A tryptophan, the only one in the sequence, sits in a loop at the edge of this site on Salmonella enterica profilin, beside strands rich in leucine and valine. The starting design was a 93-residue minibinder.

Target: MQHVDIRSQIITGAWEIDSDMKFCELHGDVAEVFNDATKSFVGVKYSPVLYVGKQVVSGCNYMFVCKQILSTEHKDTHVVKMVVYKPVAGKAEILSVEQLL

Starting binder: SKEEKELIKKLEVFIKNQKKFYKLIKDLHDELGPKAKFNVDTIEEIIGVFDDLILQAEVKVDDKEAAEKLIKKFRKNKKEFKKLLKKIKKEQQ

Modelled complex:
């Protein structure tokens, strides 16, 4: 559907999000959580832009804004909201990815 | 205390990150104009998380002048951004 977005133009193909956006200012462990949750995907790369905050649960939820780059011929690029869950023990996992742009 | 001073520093970083997010949206809107297709609902969800986080300054910071200063800056940043968000909403109707 969307992407197309016949009405909307392919925005990611017309311009790119600045790849030099700075990371969130946070402890290194939050960066490790992000990397743990995102490093193993095939076909997509996530680059963090901003750490929004965390929510203590049985473990922690972490909210990020990040750049999503798909390994398509056009390198479709989006800005997304991502929520990562890190359990007390175990691997961090992505709970949601929602497109901002 | 030392713990409170560290919390205040973290809240100052949080407010800078709030402003970075608003600047990101503004810069994208400036570059793309009305053709940008922002997901306003998701932007508003992030604003809500920022609102929840700043409330911790009122609860956890004993120095009321410091807390008020942080909250005032947060509110100023939010007020300026809401003008832009209102414009974006109107453009995308």
């Amino acid at each position: 559907m969307q992407h197309v977005d016949i009405r909307s133009q392919i925005i990611t193909g017309a311009w790119e999000i600045d790849s030099d956006m700075k990371f969130c200012e946070l402890h290194g462990d939050v960066a490790e959580v992000f990397n743990d949750a995102t490093k193993s995907f095939v076909g997509v790369k996530y680059s963090p832009v901003l750490y929004v905050g965390k929510q203590v649960v049985s473990g922690c939820n972490y909210m990020f804004v990040c750049k999503q780059i798909l390994s398509t011929e056009h390198k479709d690029t989006h800005v997304v909201k991502m929520v990562v869950y890190k359990p007390v023990a175990g691997k961090a996992e992505i709970l949601s990815v929602e497109q901002l742009l | 205390s030392k713990e409170e001073k560290e919390l205040i520093k973290k809240l100052e970083v949080f407010i800078k990150n709030q402003k970075k997010f608003y600047k990101l949206i503004k810069d994208l809107h400036d570059e793309l104009g009305p053709k940008a297709k922002f997901n306003v609902d998701t932007i508003e969800e992030i604003i809500g998380v920022f609102d929840d986080l700043i409330l911790q300054a009122e609860v956890k910071v004993d120095d009321k002048e410091a807390a008020e200063k942080l909250i005032k800056k947060f509110r100023k940043n939010k007020k300026e951004f809401k003008k832009l968000l209102k414009k974006i909403k109107k453009e995308q109707q």

Nothing here was measured: the structures were computed, and every verdict on binding is a prediction drawn from scoring a modelled interface.

The binder met the target with its first two helices and the loop between them, where Asn39 hydrogen-bonded to the backbone of target Gln99 and Leu100. Each mutant was made from, and compared with, the best design up to that point, called the parent sequence.

## Mutant 1: L53M

Binder Leu53, in helix 2, only grazed target Val52. With methionine there, the design scored far above the start and became the parent sequence. Met53 packed against target Trp15, Glu16, Ile17, Val52 and Gly53, although binder Glu45 and Val49 each gave up some packing. The longer, unbranched side chain probably reached a largely nonpolar patch that leucine could not.

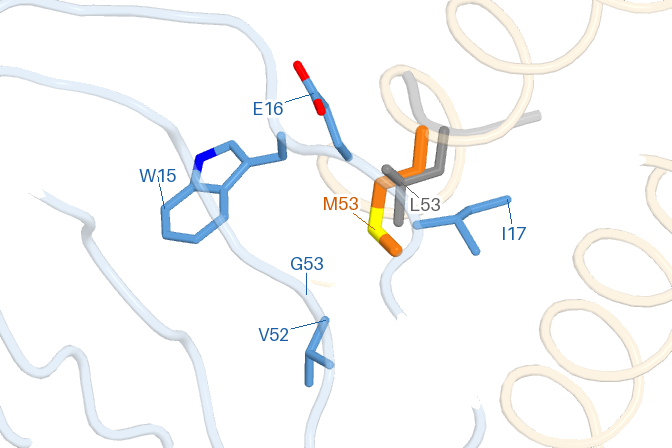
L53M, with the old binder laid onto the new pose, shows the old side chain in gray, the new in orange, and target Trp15, Glu16, Ile17, Val52 and Gly53 in blue. Dashes in these pictures mark polar contacts in a single prediction; only those that persist from model to model count as bonds in the text.

## Mutant 2: L28E/L32S/N39A/F50Y

Binder Leu28 and Leu32, in helix 1, lay against target Leu101; Asn39 held the backbone of target Gln99 and Leu100; and Phe50, in helix 2, touched target Val52. The mutant ranked far worse and was dropped. No reliable binding mode emerged. Making Leu101's partners polar and removing the asparagine amide could each have hurt, but their effects could not be separated.

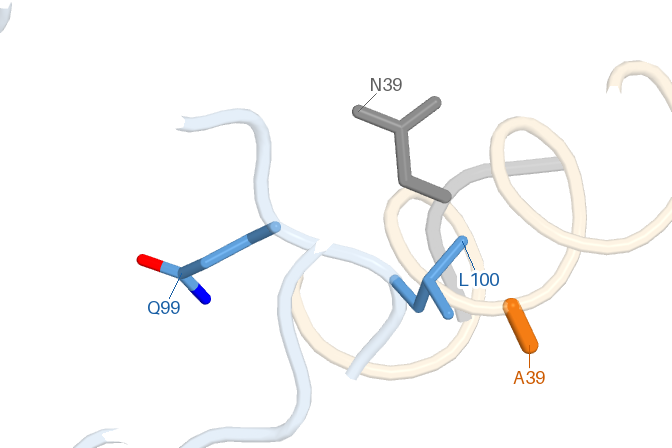
N39A is shown by target Gln99 and Leu100, with the mutant laid onto the earlier pose.

## Mutant 3: F14I

Phe14, in binder helix 1, rested on target Ile17. Isoleucine left the predicted binding essentially unchanged, so the parent sequence stayed. Ile14 kept the same partner, while binder Val13 picked up target Ile17 and Ser19, and binder Lys9 reached Ser19. An aliphatic side chain apparently served as well as a ring here.

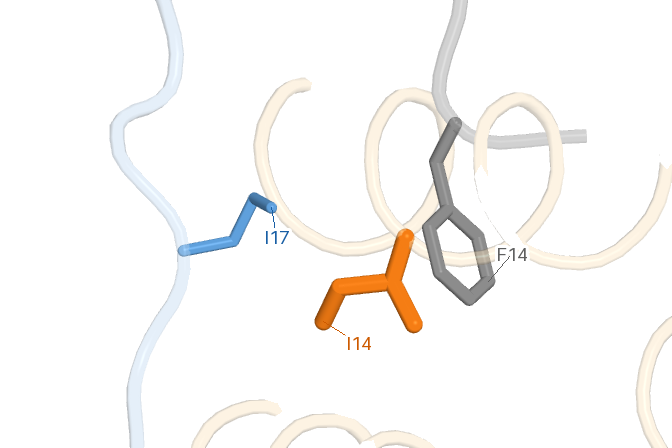
F14I is shown next to target Ile17.

## Mutant 4: F38Q

Phe38, in the binder's connecting loop, packed against target Leu101. The modelled interaction got much weaker with glutamine, which was not kept. Gln38 still touched Leu101, but binder Leu32 no longer did, and a new contact between binder Phe14 and target Met21 did not compensate. A polar amide was probably a poor replacement for the ring in this hydrophobic cluster.

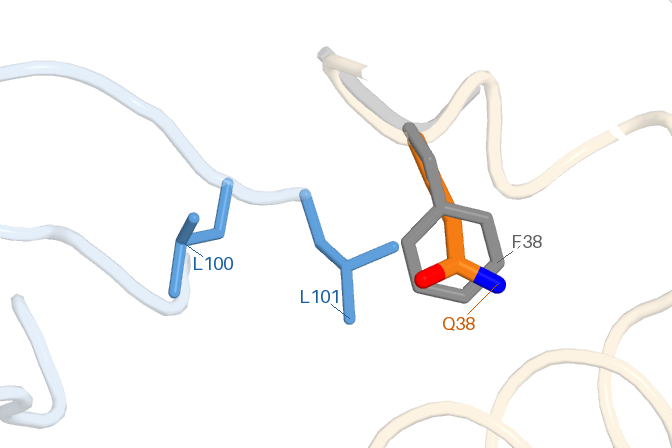
F38Q is shown with target Leu100 and Leu101.

## Mutant 5: V49Y

In helix 2, binder Val49 touched target Trp15 and Met63. The tyrosine mutant scored far below the parent sequence and was discarded. Tyr49 retained Met63 but lost Trp15, suggesting that the large ring could not settle into the space that valine had occupied.

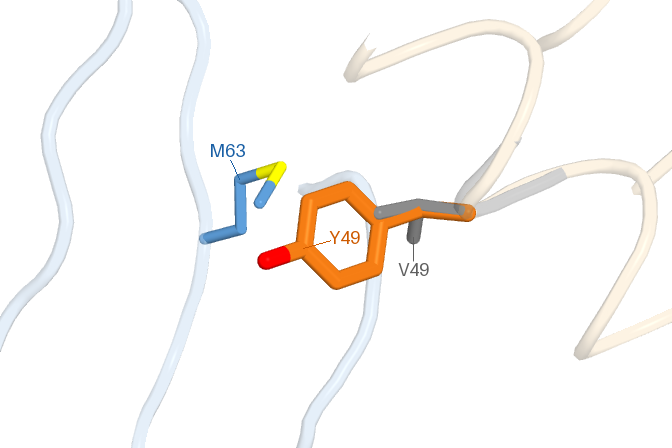
V49Y is shown by target Met63, with the old binder laid onto the new pose.

## Mutant 6: F14I/K20G/L28Y/D52S

Binder Phe14 lay on target Ile17 and binder Leu28 on target Leu101, while binder Lys20 and Asp52 merely brushed target Phe23 and Trp15, respectively. This mutant was predicted to bind more tightly, and all four substitutions passed into the parent sequence. Tyr28 spanned target Val79 as well as Leu101, and binder Ile46 and Val49 gained packing on target Val52. Ile14, Gly20 and Ser52 kept their predecessors' contacts. The tyrosine's wider reach was a plausible contributor, though it was not tested alone.

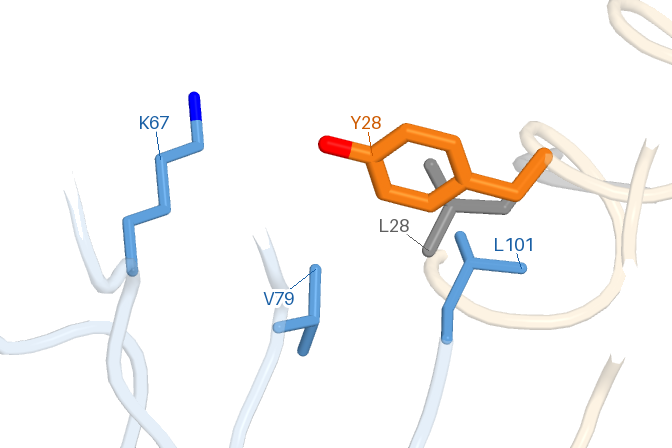
L28Y is shown among target Lys67, Val79 and Leu101.

## Mutant 7: M53K

Binder Met53 covered target Trp15, Glu16 and Ile17. Lysine ranked worse, and methionine stayed. Lys53 touched only Ile17 and formed no salt bridge with Glu16. Although similar in length, it ends in a charge that probably preferred water to this patch.

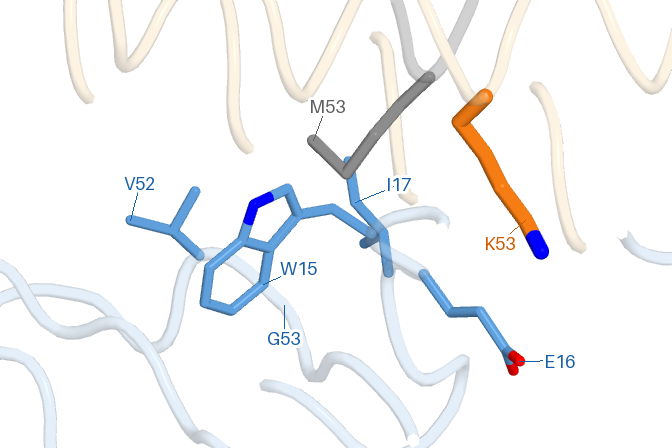
M53K is shown with target Trp15, Glu16, Ile17, Val52 and Gly53.

## Mutant 8: V13R/F38L/I46Y/K60L

Binder Val13 contacted target Ile17 and Ser19, Phe38 contacted target Leu101, and Ile46, in helix 2, sat among target Val52, Lys81 and Leu100. Binder Lys60 had no consistent partner. Predicted binding was far weaker, and the set was rejected. The complex could not be modelled with confidence. Tyrosine may have crowded the centre of the interface, but the substitutions at 13 and 38 also disturbed established contacts.

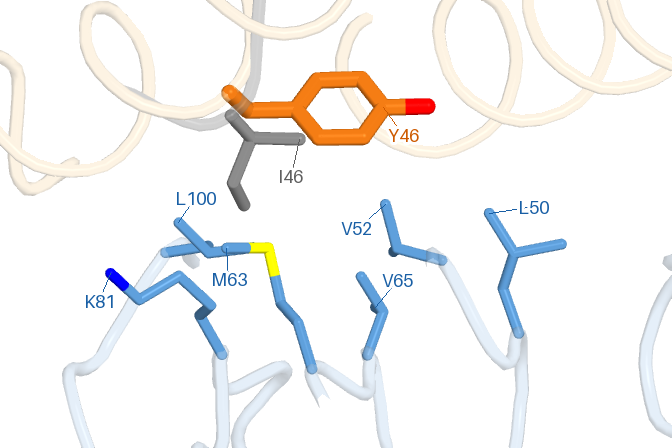
I46Y is shown with target Leu50, Val52, Met63, Val65, Lys81 and Leu100.

## Mutant 9: M53A

Alanine replaced binder Met53, the partner of target Trp15, Glu16 and Ile17. The mutant scored below the parent sequence and was not carried forward. Ala53 made no lasting contact, presumably being too short. Elsewhere, binder Lys10 formed a salt bridge with target Asp20, and binder Asn17 packed on target Met21 and hydrogen-bonded to its backbone, without making up the loss.

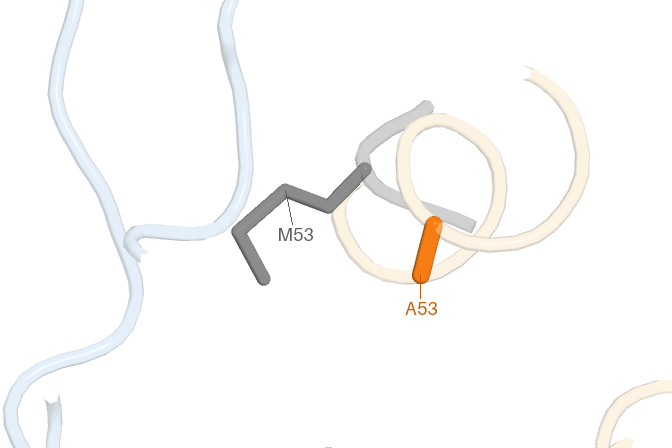
M53A is shown with the old binder laid onto the new pose and no target residue close enough to draw.

## Mutant 10: L24Y/I46T/V49R/F50L

Binder Leu24, in helix 1, touched target Val49. In helix 2, Ile46 met target Val52, Lys81 and Leu100, Val49 met target Trp15, Val52 and Met63, and Phe50 skimmed target Leu50 and Val52. Together the substitutions ranked far worse and were abandoned. The model gave no trustworthy placement for the binder. A hydroxyl and a long cationic side chain on this hydrophobic face were likely liabilities, though neither was isolated.

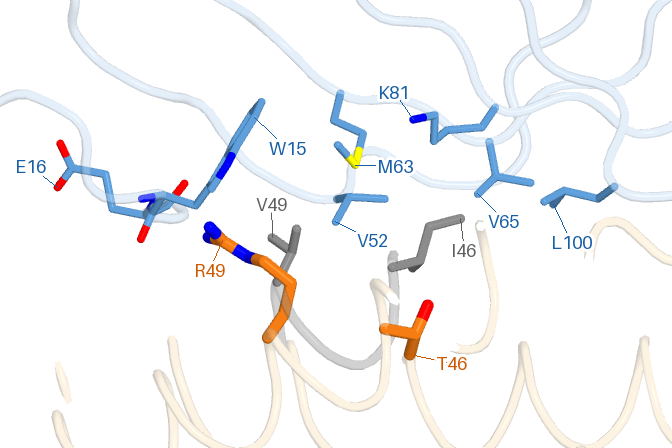
V49R and I46T, laid onto the earlier pose, are shown with target Trp15, Glu16, Val52, Met63, Val65, Lys81 and Leu100.

## Mutant 11: V13E/Y28L

Binder Val13 packed on target Ile17 and Ser19, and binder Tyr28 on target Val79 and Leu101. The modelled interaction got weaker, so the parent sequence stood. Glu13 had no steady partner, and Leu28 reached only Leu101. The binder also shifted: among other changes, its Ile14 left target Ile17, and its Asn17 traded target Leu50 for a hydrogen bond to the backbone of Tyr51. Lost packing at either substituted position could have been responsible.

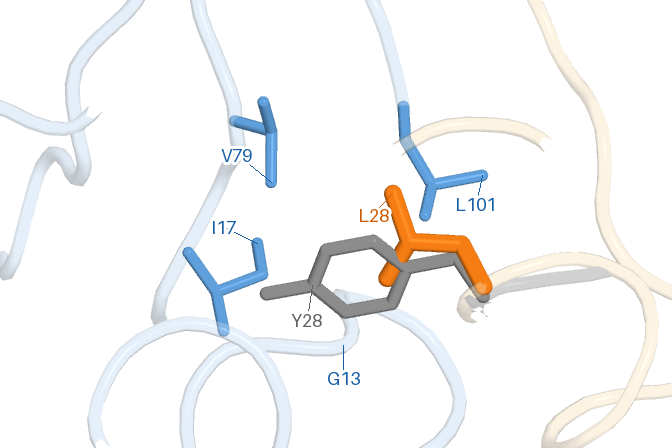
Y28L is shown with target Gly13, Ile17, Val79 and Leu101, the old binder laid onto the new pose.

## Mutant 12: N17M

Asn17, in binder helix 1, leaned on target Leu50. The methionine mutant was predicted to bind more weakly and was set aside. Yet Met17 kept Leu50 and added target Met21, Lys22 and Phe23. The contacts did not explain the result, a reminder that touching more residues need not improve a design.

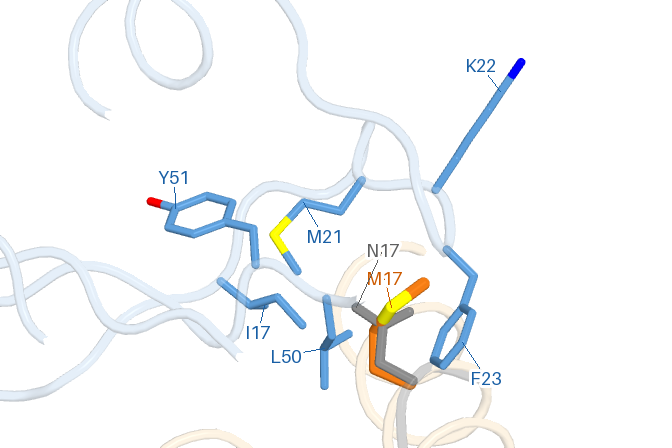
N17M is shown with target Ile17, Met21, Lys22, Phe23, Leu50 and Tyr51.

## Mutant 13: V49T/S52D/M53N/K60Y

Along helix 2, binder Val49 touched target Trp15, Val52 and Met63, Ser52 brushed Trp15, Met53 covered target Trp15, Glu16 and Ile17, and Lys60 was free of regular contacts. The mutant scored far below the parent sequence, and none of it was kept. In a shifted pose, Thr49 held only Val52, Asn53 hardly reached Ile17, Asp52 still brushed Trp15, and Tyr60 found target Arg7. The polar side chains at 49 and 53 probably undid the hydrophobic packing around Trp15, although other substitutions came with them.

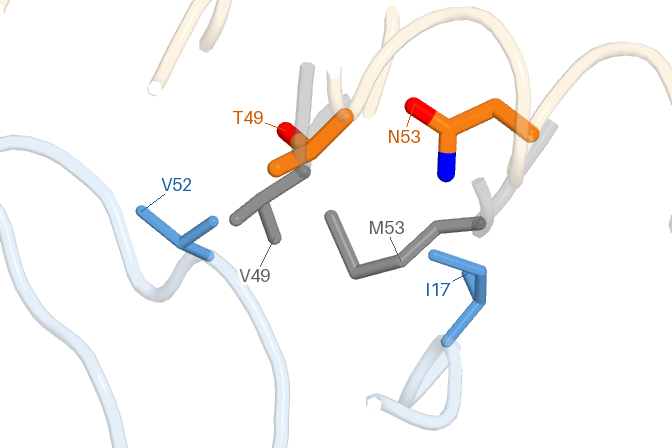
M53N and V49T are shown with target Ile17 and Val52, the old binder laid onto the new pose.

## Mutant 14: L7M/K9E/F21A/I43V

Binder Phe21, in helix 1, packed on target Leu50, Val65 and Leu100. Binder Lys9 and Ile43 made only glancing contact with target Ser19 and Leu100, respectively, and Leu7 had no steady partner. The ranking was far worse, leaving the parent sequence in place. Ala21 scarcely touched Leu50, Val43 packed on Leu100, and Met7 and Glu9 made no stable contact. Losing the ring that bridged the target's strands was the likeliest cause, though unproven in this combination.

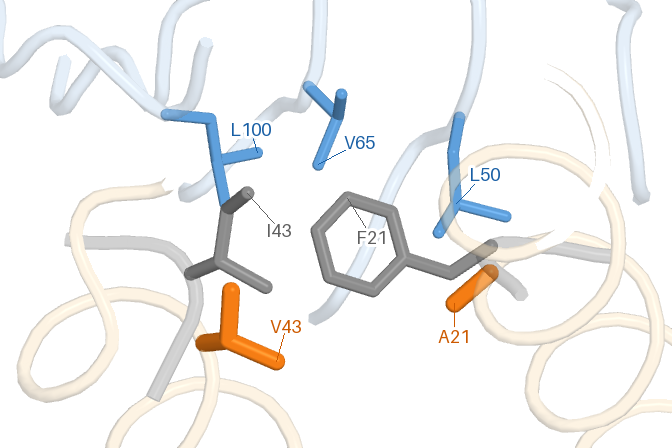
F21A and I43V are shown with target Leu50, Val65 and Leu100.

## Mutant 15: N17F/Y28W/A36H/V49W

Binder Asn17 touched target Leu50, Tyr28 touched target Val79 and Leu101, the loop residue Ala36 grazed Leu101, and Val49 contacted target Trp15, Val52 and Met63. The modelled interaction got far weaker, and the mutant was dropped. Its position on the target was too uncertain to read contacts from. Every substitution added bulk, so crowding was plausible, and tyrosine alone at 49 had already fared poorly.

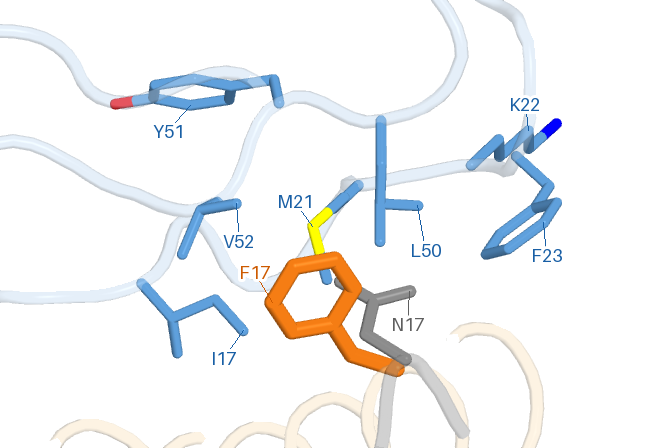
N17F is shown with target Ile17, Met21, Lys22, Phe23, Leu50, Tyr51 and Val52.

## Mutant 16: I46V/D62K

Binder Ile46 packed against target Val52, Lys81 and Leu100, while Asp62, in a loop after helix 2, had no steady target contact. The pair scored above the parent sequence and was kept. Val46 retained Val52 and Lys81 but not Leu100, Lys62 found no partner, and binder Thr42 lost a hydrogen bond to target Glu98. These contacts did not account for the gain. A smaller side chain may have eased the fit, or the charge reversal may have acted indirectly.

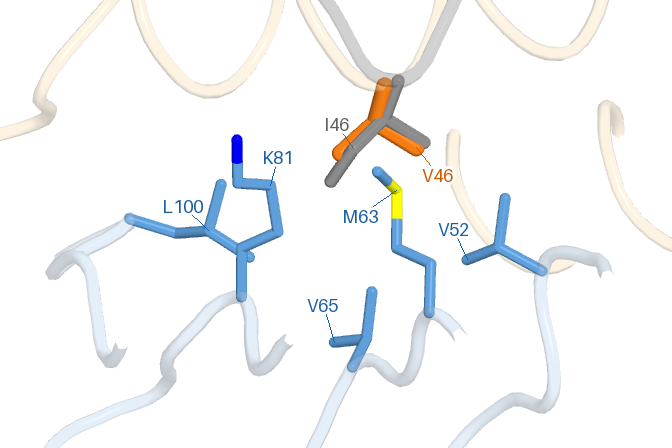
I46V is shown with target Val52, Met63, Val65, Lys81 and Leu100.

## The final design

Mutant 16 was the best overall. It carried F14I/K20G/L28Y/I46V/D52S/L53M/D62K, had a confidently modelled interface and ranked far better than the start.

Final binder: SKEEKELIKKLEVIIKNQKGFYKLIKDYHDELGPKAKFNVDTIEEVIGVFDSMILQAEVKVKDKEAAEKLIKKFRKNKKEFKKLLKKIKKEQQ

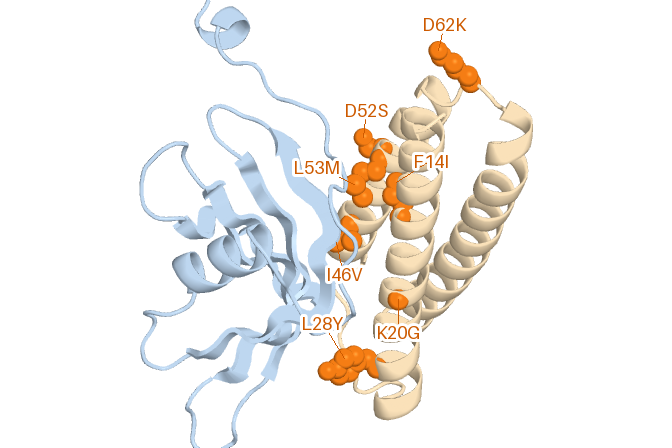
The final complex is shown with the target in pale blue, the binder in pale orange and the side chains that differ from the start as orange spheres.

## What the target wanted

The predictions favored a long, flexible, uncharged side chain at binder position 53, where methionine covered target Trp15, Glu16 and Ile17 and outranked leucine, lysine and alanine. Compact hydrophobic residues suited the middle of helix 2, with Val46 on target Val52 and Lys81, and Val49 on target Trp15, Val52 and Met63.

Aromatic rings were favored elsewhere: binder Phe38 on target Leu101 and, on evidence from combined substitutions only, Phe21 on target Leu50, Val65 and Leu100, and Tyr28 on target Val79 and Leu101. Binder position 14 accepted phenylalanine or isoleucine, and position 17 preferred asparagine to methionine.

Polar contacts completed the final model, though their individual worth was not established. Binder Asn39 bonded to the backbone of target Gln99 and Leu100, and Gln56 to that of target Trp15. Salt bridges joined binder Glu45 to target Lys81, Lys10 to target Glu16, and Lys9 and Lys16 to target Asp20.

The predictions argued against bulk at binder position 49, a polar residue at 38, and a short or charged one at 53. More tentatively, they also disfavored a large or polar side chain at 46 and the loss of the ring at 21.